Mutations in a nanobody directed at a GatB/YqeY domain-containing protein

The target was a GatB/YqeY domain-containing protein from an Acidobacteriota bacterium.

Target sequence: MKSREKTTVNVLRMILSDLHNRKIAAGEDLDKEQIVAALRTAVKQRREAAEQFSQGGRQDRAEAELGEIEVIKAYLPKLLESDELSAAVDEAIANTGASLPSDMGKVMGQLMSRYQGRVDGKLANALVRQRLAG

Starting nanobody, numbered sequentially along the chain: QVQLVESGGGSAQPGGSLRLSCAVSGSILIILFLGWFRQAPGKQRELVARITAAGGSTNYADSVKGRFTISRDNGWNTVYLQSNSLKPEDSAVYYCNVEGASLADLEEHSYWGQGTQVTVSS

Modelled complex:
């Protein structure tokens, strides 16, 4: 109980320190999208570390990394589900008037701004690219 | 901007039960802990129960273990203390507490409610 509590708190305090450093480096307050992106980067880094530990025979360290991921995920907004994302992409294309692959940036920009961290960027990019190609 | 409002206090007989609630509102970026403290007249404020917001790990004062249960809702907007098998020694002002970091400064702060009186008569 107390050691799991300490692990949870320590992970979150490390994240707060990282966010604070990012705010200093940016020279301005972070917006919600930037905070969510930082949290997703922290998840990605730990997932990569867990894979490396597992491949190196250090399953105890891999499991520790996966446990930290679960703590961080509690503070992330839930991603749009497949149907929701598809509808959001169609809406963004319609709202921007996009018709060509060169319009990708404005579609993605609106999509990310409207849903603030709830969009899987790789999936959204693939869907928008598919829609604009034809 | 953070507000904590306790409810559910009052009088109970020994062996009785009360359910305390705390509504949490305002902007907190990351909540680390949700908890209950109490203070009897002439005594220091003491931890009763605490729960991590993520993971739901709980910690209790020895004097309440097995009798009190802390919980919170999925959105972390409300924290509860189910107080069973009440004793006169449990009489105190109960305070809701949140430890968290605000969006405004990304610094950890301790937030407190106004308190709710629990009185267990003998």
């Amino acid at each position: 109980m107390k050691s799991r509590e300490k692990t949870t708190v320590n992970v979150l305090r490390m994240i707060l320190s990282d966010l604070h450093n990012r705010k200093i480096a940016a020279g301005e307050d972070l917006d919600k999208e930037q905070i969510v992106a930082a949290l997703r980067t922290a998840v990605k880094q730990r997932r990569e570390a867990a894979e490396q530990f597992s491949q190196g025979g250090r399953q105890d360290r891999a499991e520790a990394e996966l446990g930290e991921i679960e703590v961080i995920k509690a503070y992330l907004p839930k991603l749009l589900e497949s149907d929701e994302l598809s509808a959001a992409v169609d809406e963004a294309i319609a709202n921007t008037g996009a018709s060509l692959p060169s319009d990708m940036g404005k579609v993605m920009g609106q999509l990310m701004s409207r849903y603030q961290g709830r969009v899987d960027g790789k999936l959204a990019n693939a869907l928008v690219r598919q829609r604009l190609a034809g | 901007q953070v507000q904590l409002v306790e409810s559910g206090g009052g009088s109970a007989q020994p062996g009785g039960s009360l359910r305390l609630s705390c509504a949490v509102s305002g902007s907190i970026l990351i909540i680390l802990f949700l908890g209950w403290f109490r203070q009897a007249p002439g005594k220091q404020r003491e931890l009763v129960a605490r729960i991590t917001a993520a993971g739901g790990s709980t910690n209790y004062a020895d004097s309440v273990k097995g009798r009190f249960t802390i919980s919170r809702d999925n959105g972390w907007n409300t924290v509860y203390l189910q107080s069973n098998s009440l004793k006169p020694e449990d009489s105190a002002v109960y305070y809701c507490n949140v430890e968290g970091a605000s969006l405004a400064d990304l610094e950890e702060h301790s937030y407190w409610g106004q308190g709710t009186q629990v009185t267990v008569s003998s």

All structures were predicted, and every statement about binding rests on scoring their interfaces rather than on measurement.

Mutant 1. In the binder's CDR1, Ile31 was changed to Pro. Its backbone had formed a hydrogen bond with target Tyr75. Predicted affinity rose over the starting design. The bond survived and binder Leu32 gained target Thr8, although binder Ile30 and Glu108 left target Leu16. Proline restricts the backbone and may have held the loop in a suitable shape. The mutation was kept.

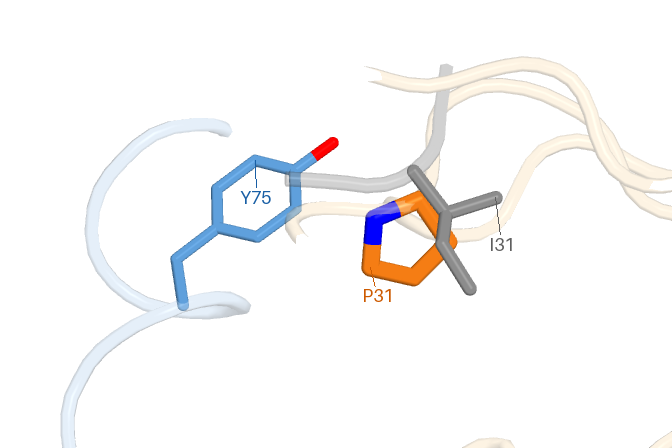
Ile31 to Pro beside target Tyr75, with the old side chain gray, the new one orange and target residues blue. The close-ups each come from a single predicted structure, whose polar contacts are dashed; the description keeps to bonds found in a majority of the models.

Mutant 2. Arg50 to Tyr replaced a CDR2 residue that formed a salt bridge with target Glu5. The mutation was predicted to impair binding. Tyrosine touched Glu5 and hydrogen-bonded to it, but a neutral hydroxyl was probably a poor substitute for a positive charge. Arg50 was retained.

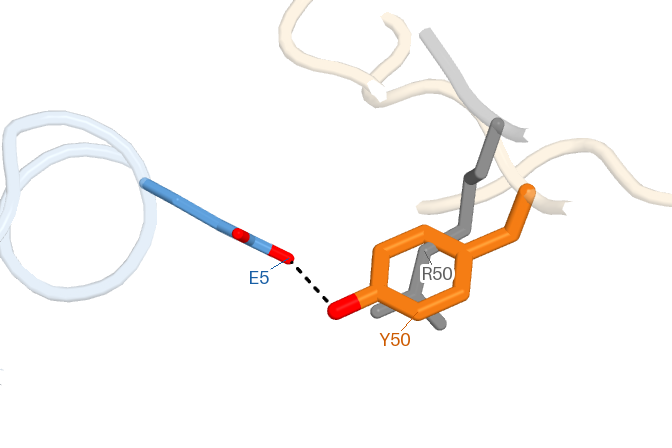
Arg50 to Tyr beside target Glu5.

Mutant 3. Leu32 to Phe enlarged a CDR1 side chain lying against target Thr8, Val9 and Leu12. This mutant was superior by the score and became the best design so far. The ring gave up Thr8 but added Arg13 and Leu16, while binder Pro31 settled against target Tyr75. A broader nonpolar surface seemed to suit this largely hydrophobic helix face.

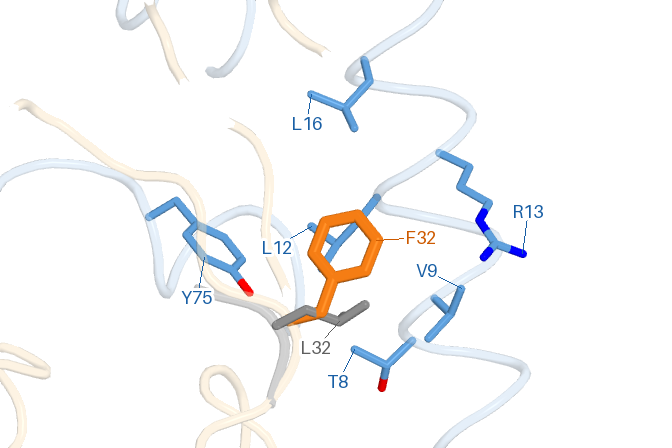
Leu32 to Phe with target Thr8, Val9, Leu12, Arg13, Leu16 and Tyr75.

Mutant 4. Pro31 to Ile was combined with Gly100 to Ala and Ser102 to Thr in CDR3. Only Pro31 had touched the target consistently, at Tyr75. Predicted affinity fell, and the set was discarded. Ile31 kept the backbone hydrogen bond but lost the packing, and neither CDR3 residue found a lasting partner. Removing proline was a plausible cause, given mutant 1, but was not isolated here.

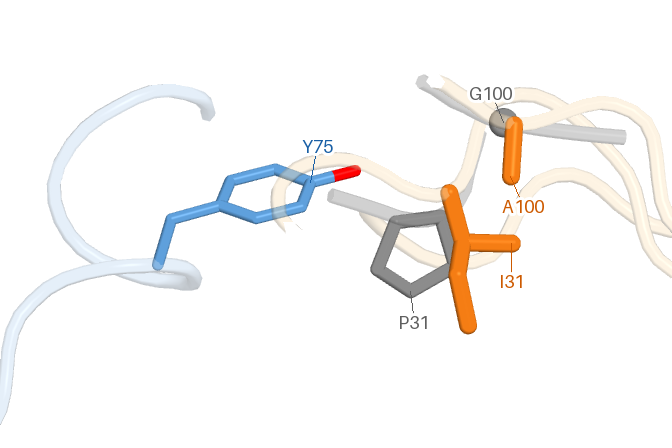
Pro31 to Ile and Gly100 to Ala, with target Tyr75.

Mutant 5. Ala101 to Met lengthened a CDR3 residue resting on target Leu16. The result was far inferior by the score and was dropped. Methionine reached no additional residue, and binder Phe32 lost target Arg13 and Leu16. The space probably accommodated a methyl group but not a long chain.

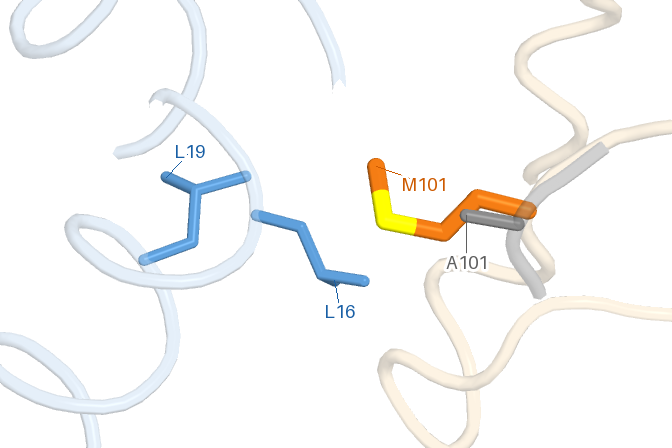
Ala101 to Met near target Leu16 and Leu19.

Mutant 6. Leu29 to Ser in CDR1, Gly55 to Thr in CDR2 and Leu106 to Phe in CDR3 were made together. The first two positions had no stable contact, whereas Leu106 lay against target Leu19, His20 and Lys23. The combination was predicted to improve binding, and all three were carried forward. Phe106 added target Leu16, Thr55 grazed Thr8 and Val71, and Ser29 remained free. Binder Thr52 and Leu103 gained target Thr8 and Leu19, respectively, while Phe32 lost Arg13 and Leu16. Wider coverage by the new ring may have helped, but no single mutation could be credited.

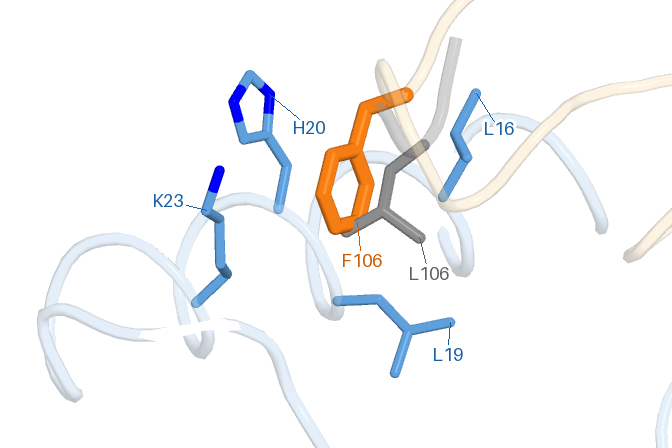
Leu106 to Phe with target Leu16, Leu19, His20 and Lys23.

Mutant 7. Ile30 to Phe, Thr52 to Ser and Phe106 to Leu altered all three binding loops. Ile30 had touched target Leu12 and Tyr75, Thr52 had touched Thr8, and Phe106 had spanned Leu16, Leu19, His20 and Lys23. Predicted affinity fell, so none was kept. Phe30 exchanged Leu12 for Leu16, Leu19 and Leu39, and Ser52 only brushed Glu5. Leu106 lost Leu16 and Lys23 but gained a backbone hydrogen bond to His20. Reduced packing at positions 52 and 106 may have outweighed the gains, though the effects could not be separated.

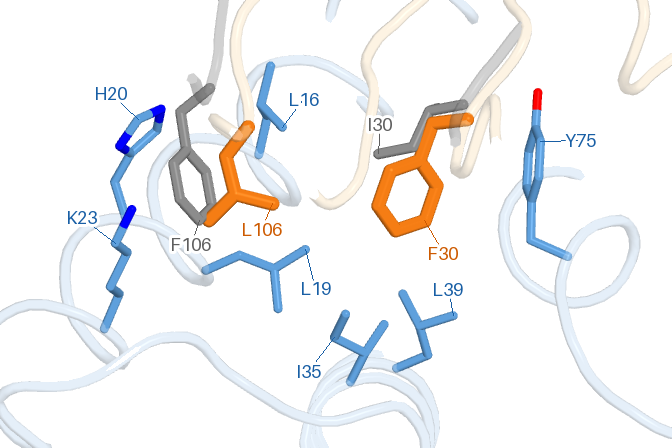
Phe106 to Leu and Ile30 to Phe with target Leu16, Leu19, His20, Lys23, Ile35, Leu39 and Tyr75.

Mutant 8. Phe33 to Pro replaced a CDR1 ring that covered target Met1, Glu5 and Val9. Predicted affinity fell sharply, and the mutant was rejected. It could not be placed reliably on the target. Proline lacks an amide hydrogen and limits backbone angles, so it may have distorted the end of the loop.

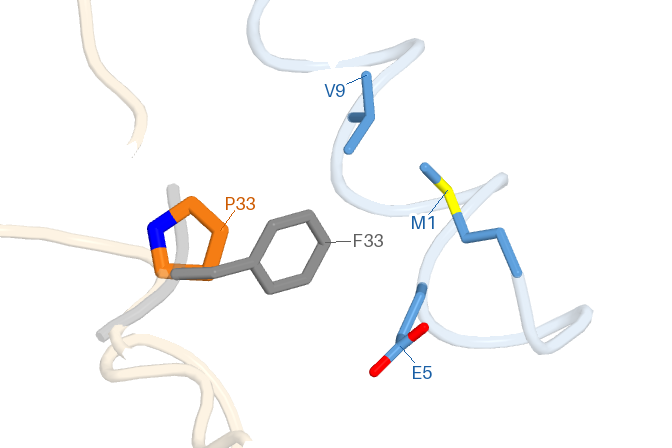
Phe33 to Pro, overlaid on the earlier design's pose, with target Met1, Glu5 and Val9.

Mutant 9. Ser110 to Asn changed a CDR3 residue with no persistent target contact. The mutant was comparable by the score and was not adopted. Asparagine also stayed clear of the target, so this polar exchange probably had little to affect.

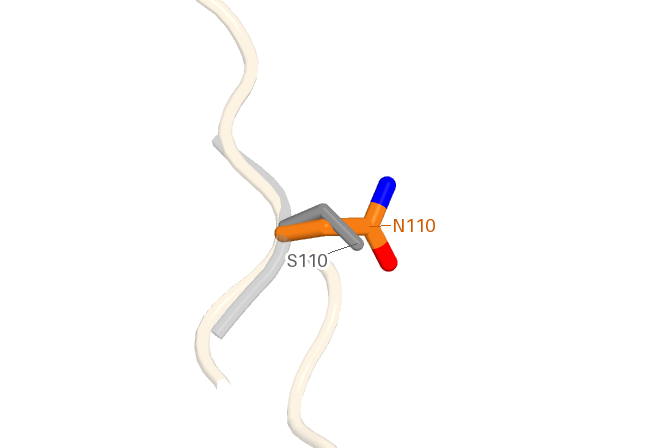
Ser110 to Asn, with no target residue near enough to draw.

Mutant 10. Pro31 to Val altered the residue that both rested on target Tyr75 and bonded to it through the backbone. This was predicted to impair binding, and proline stayed. Valine kept only the hydrogen bond, as isoleucine had. Since all three residues made that bond, proline's advantage probably came from the rigidity or fit of its ring.

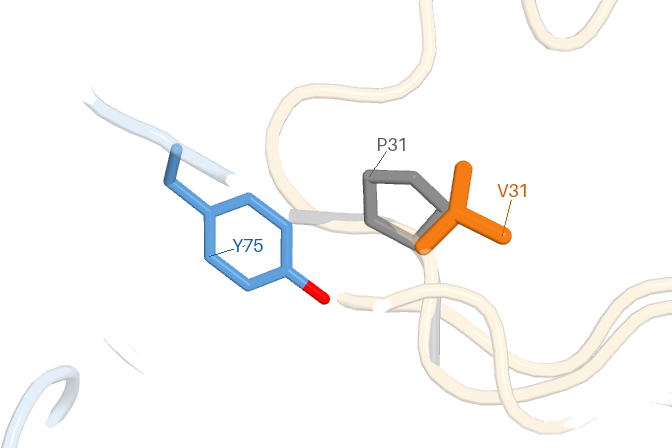
Pro31 to Val beside target Tyr75.

Mutant 11. Asn59 to Arg placed a charge at a CDR2 position touching target Lys2. Predicted affinity was essentially unchanged, and Asn59 remained. Arginine kept Lys2 and added packing and a salt bridge with target Glu5. A second bridge may have offered little where binder Arg50 already supplied one, especially beside a positive lysine.

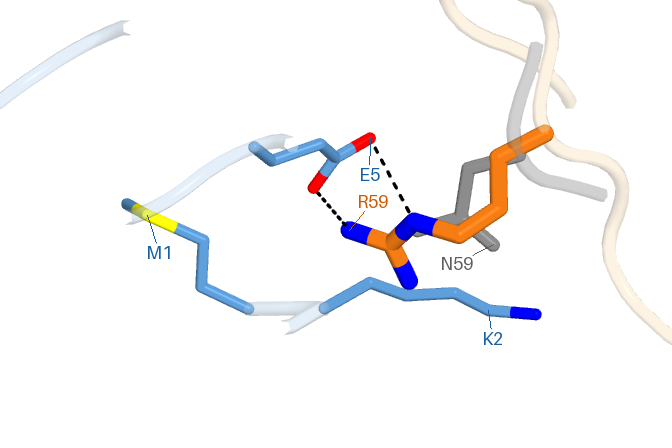
Asn59 to Arg with target Met1, Lys2 and Glu5.

Mutant 12. Phe33 to Val shrank the side chain lying over target Met1, Glu5 and Val9. By the score it was about level with the best design so far, which stood. Valine retained only Glu5, which binder Thr52 now also touched. The aromatic ring thus appeared dispensable, suggesting that proline's effect here had come from the backbone.

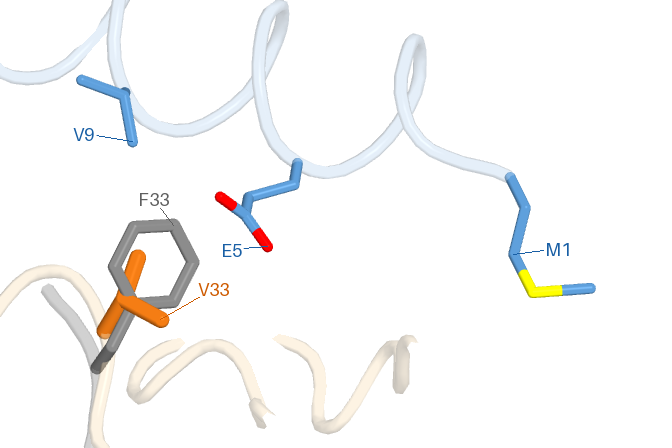
Phe33 to Val with target Met1, Glu5 and Val9.

Mutant 13. Ala54 to Ser added a hydroxyl to a CDR2 residue nestled against target Val71 and Tyr75. No clear change in binding was predicted, and alanine was kept. Serine preserved both contacts, and binder Asn59 gained a hydrogen bond to target Glu5. Either small side chain seemed to fit.

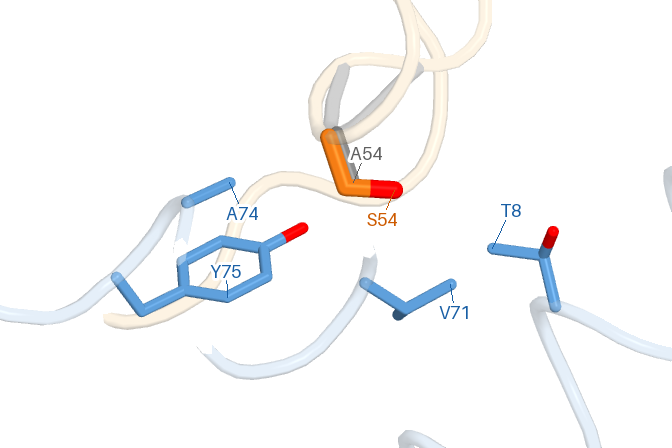
Ala54 to Ser with target Thr8, Val71, Ala74 and Tyr75.

Mutant 14. Glu108 to Gln neutralized a CDR3 residue that lay against target Arg13 and formed a salt bridge with it. The mutant was inferior by the score and was set aside. Glutamine made only a hydrogen bond to Arg13, and several contacts shifted elsewhere. Because the two side chains are similar in shape, the lost charge was the likely cause.

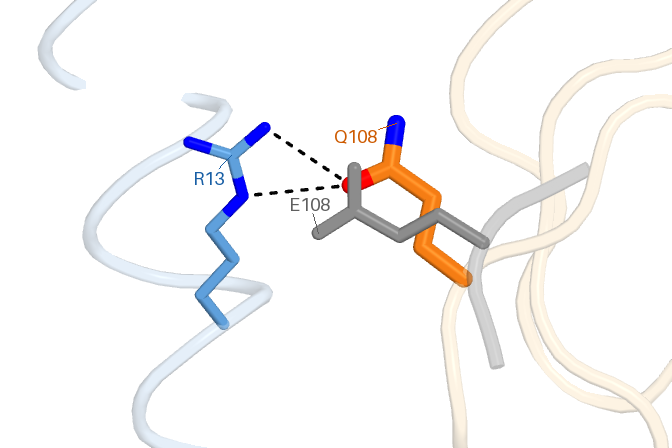
Glu108 to Gln beside target Arg13.

Mutant 15. Ile30 to Asn introduced an amide where the binder had contacted target Leu12 and Tyr75. The mutation was predicted to impair binding severely and was rejected. No dependable binding arrangement emerged. A polar group was probably ill suited to these nonpolar surroundings.

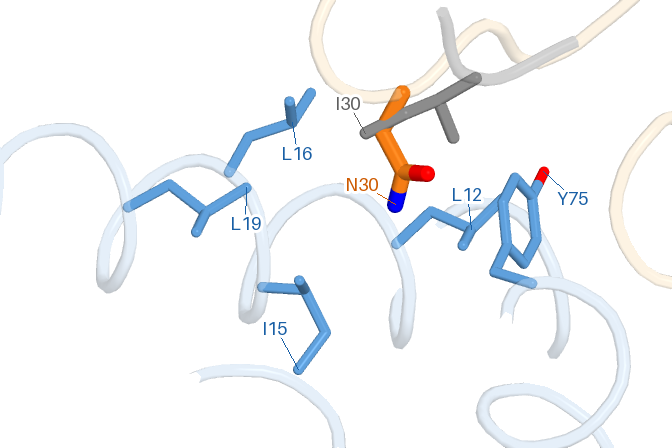
Ile30 to Asn with target Leu12, Ile15, Leu16, Leu19 and Tyr75.

The best design overall was mutant 6, which carried Leu29 to Ser, Ile31 to Pro, Leu32 to Phe, Gly55 to Thr and Leu106 to Phe. It was far superior to the starting design by the score, and its interface was predicted with confidence.

Final sequence: QVQLVESGGGSAQPGGSLRLSCAVSGSISIPFFLGWFRQAPGKQRELVARITAATGSTNYADSVKGRFTISRDNGWNTVYLQSNSLKPEDSAVYYCNVEGASLADFEEHSYWGQGTQVTVSS

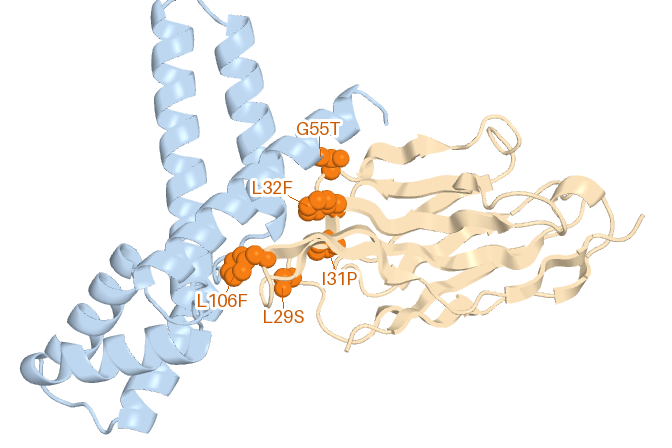
The final complex, with the target pale blue, the binder pale orange and side chains differing from the start as orange spheres.

The predictions favored nonpolar coverage of the target's helices, supported by two charge pairs. In the binder's CDR1, this meant Ile30 against target Leu12 and Tyr75, Pro31 with its backbone bonded to Tyr75, and Phe32 over Val9 and Leu12. In CDR3, it meant a small Ala101 against target Leu16. Phe106 across target Leu16, Leu19, His20 and Lys23 belonged to the favored design, though it was never tested alone. Binder Arg50 opposite target Glu5 and binder Glu108 opposite target Arg13 were both preferred to neutral hydrogen-bonding replacements.

The binder tolerated Val33, Ser54, Arg59 and Asn110 without predicted gain. The predictions argued against losing either charge pair or Pro31, and most strongly against a polar amide at position 30, proline at 33 and a long side chain at 101.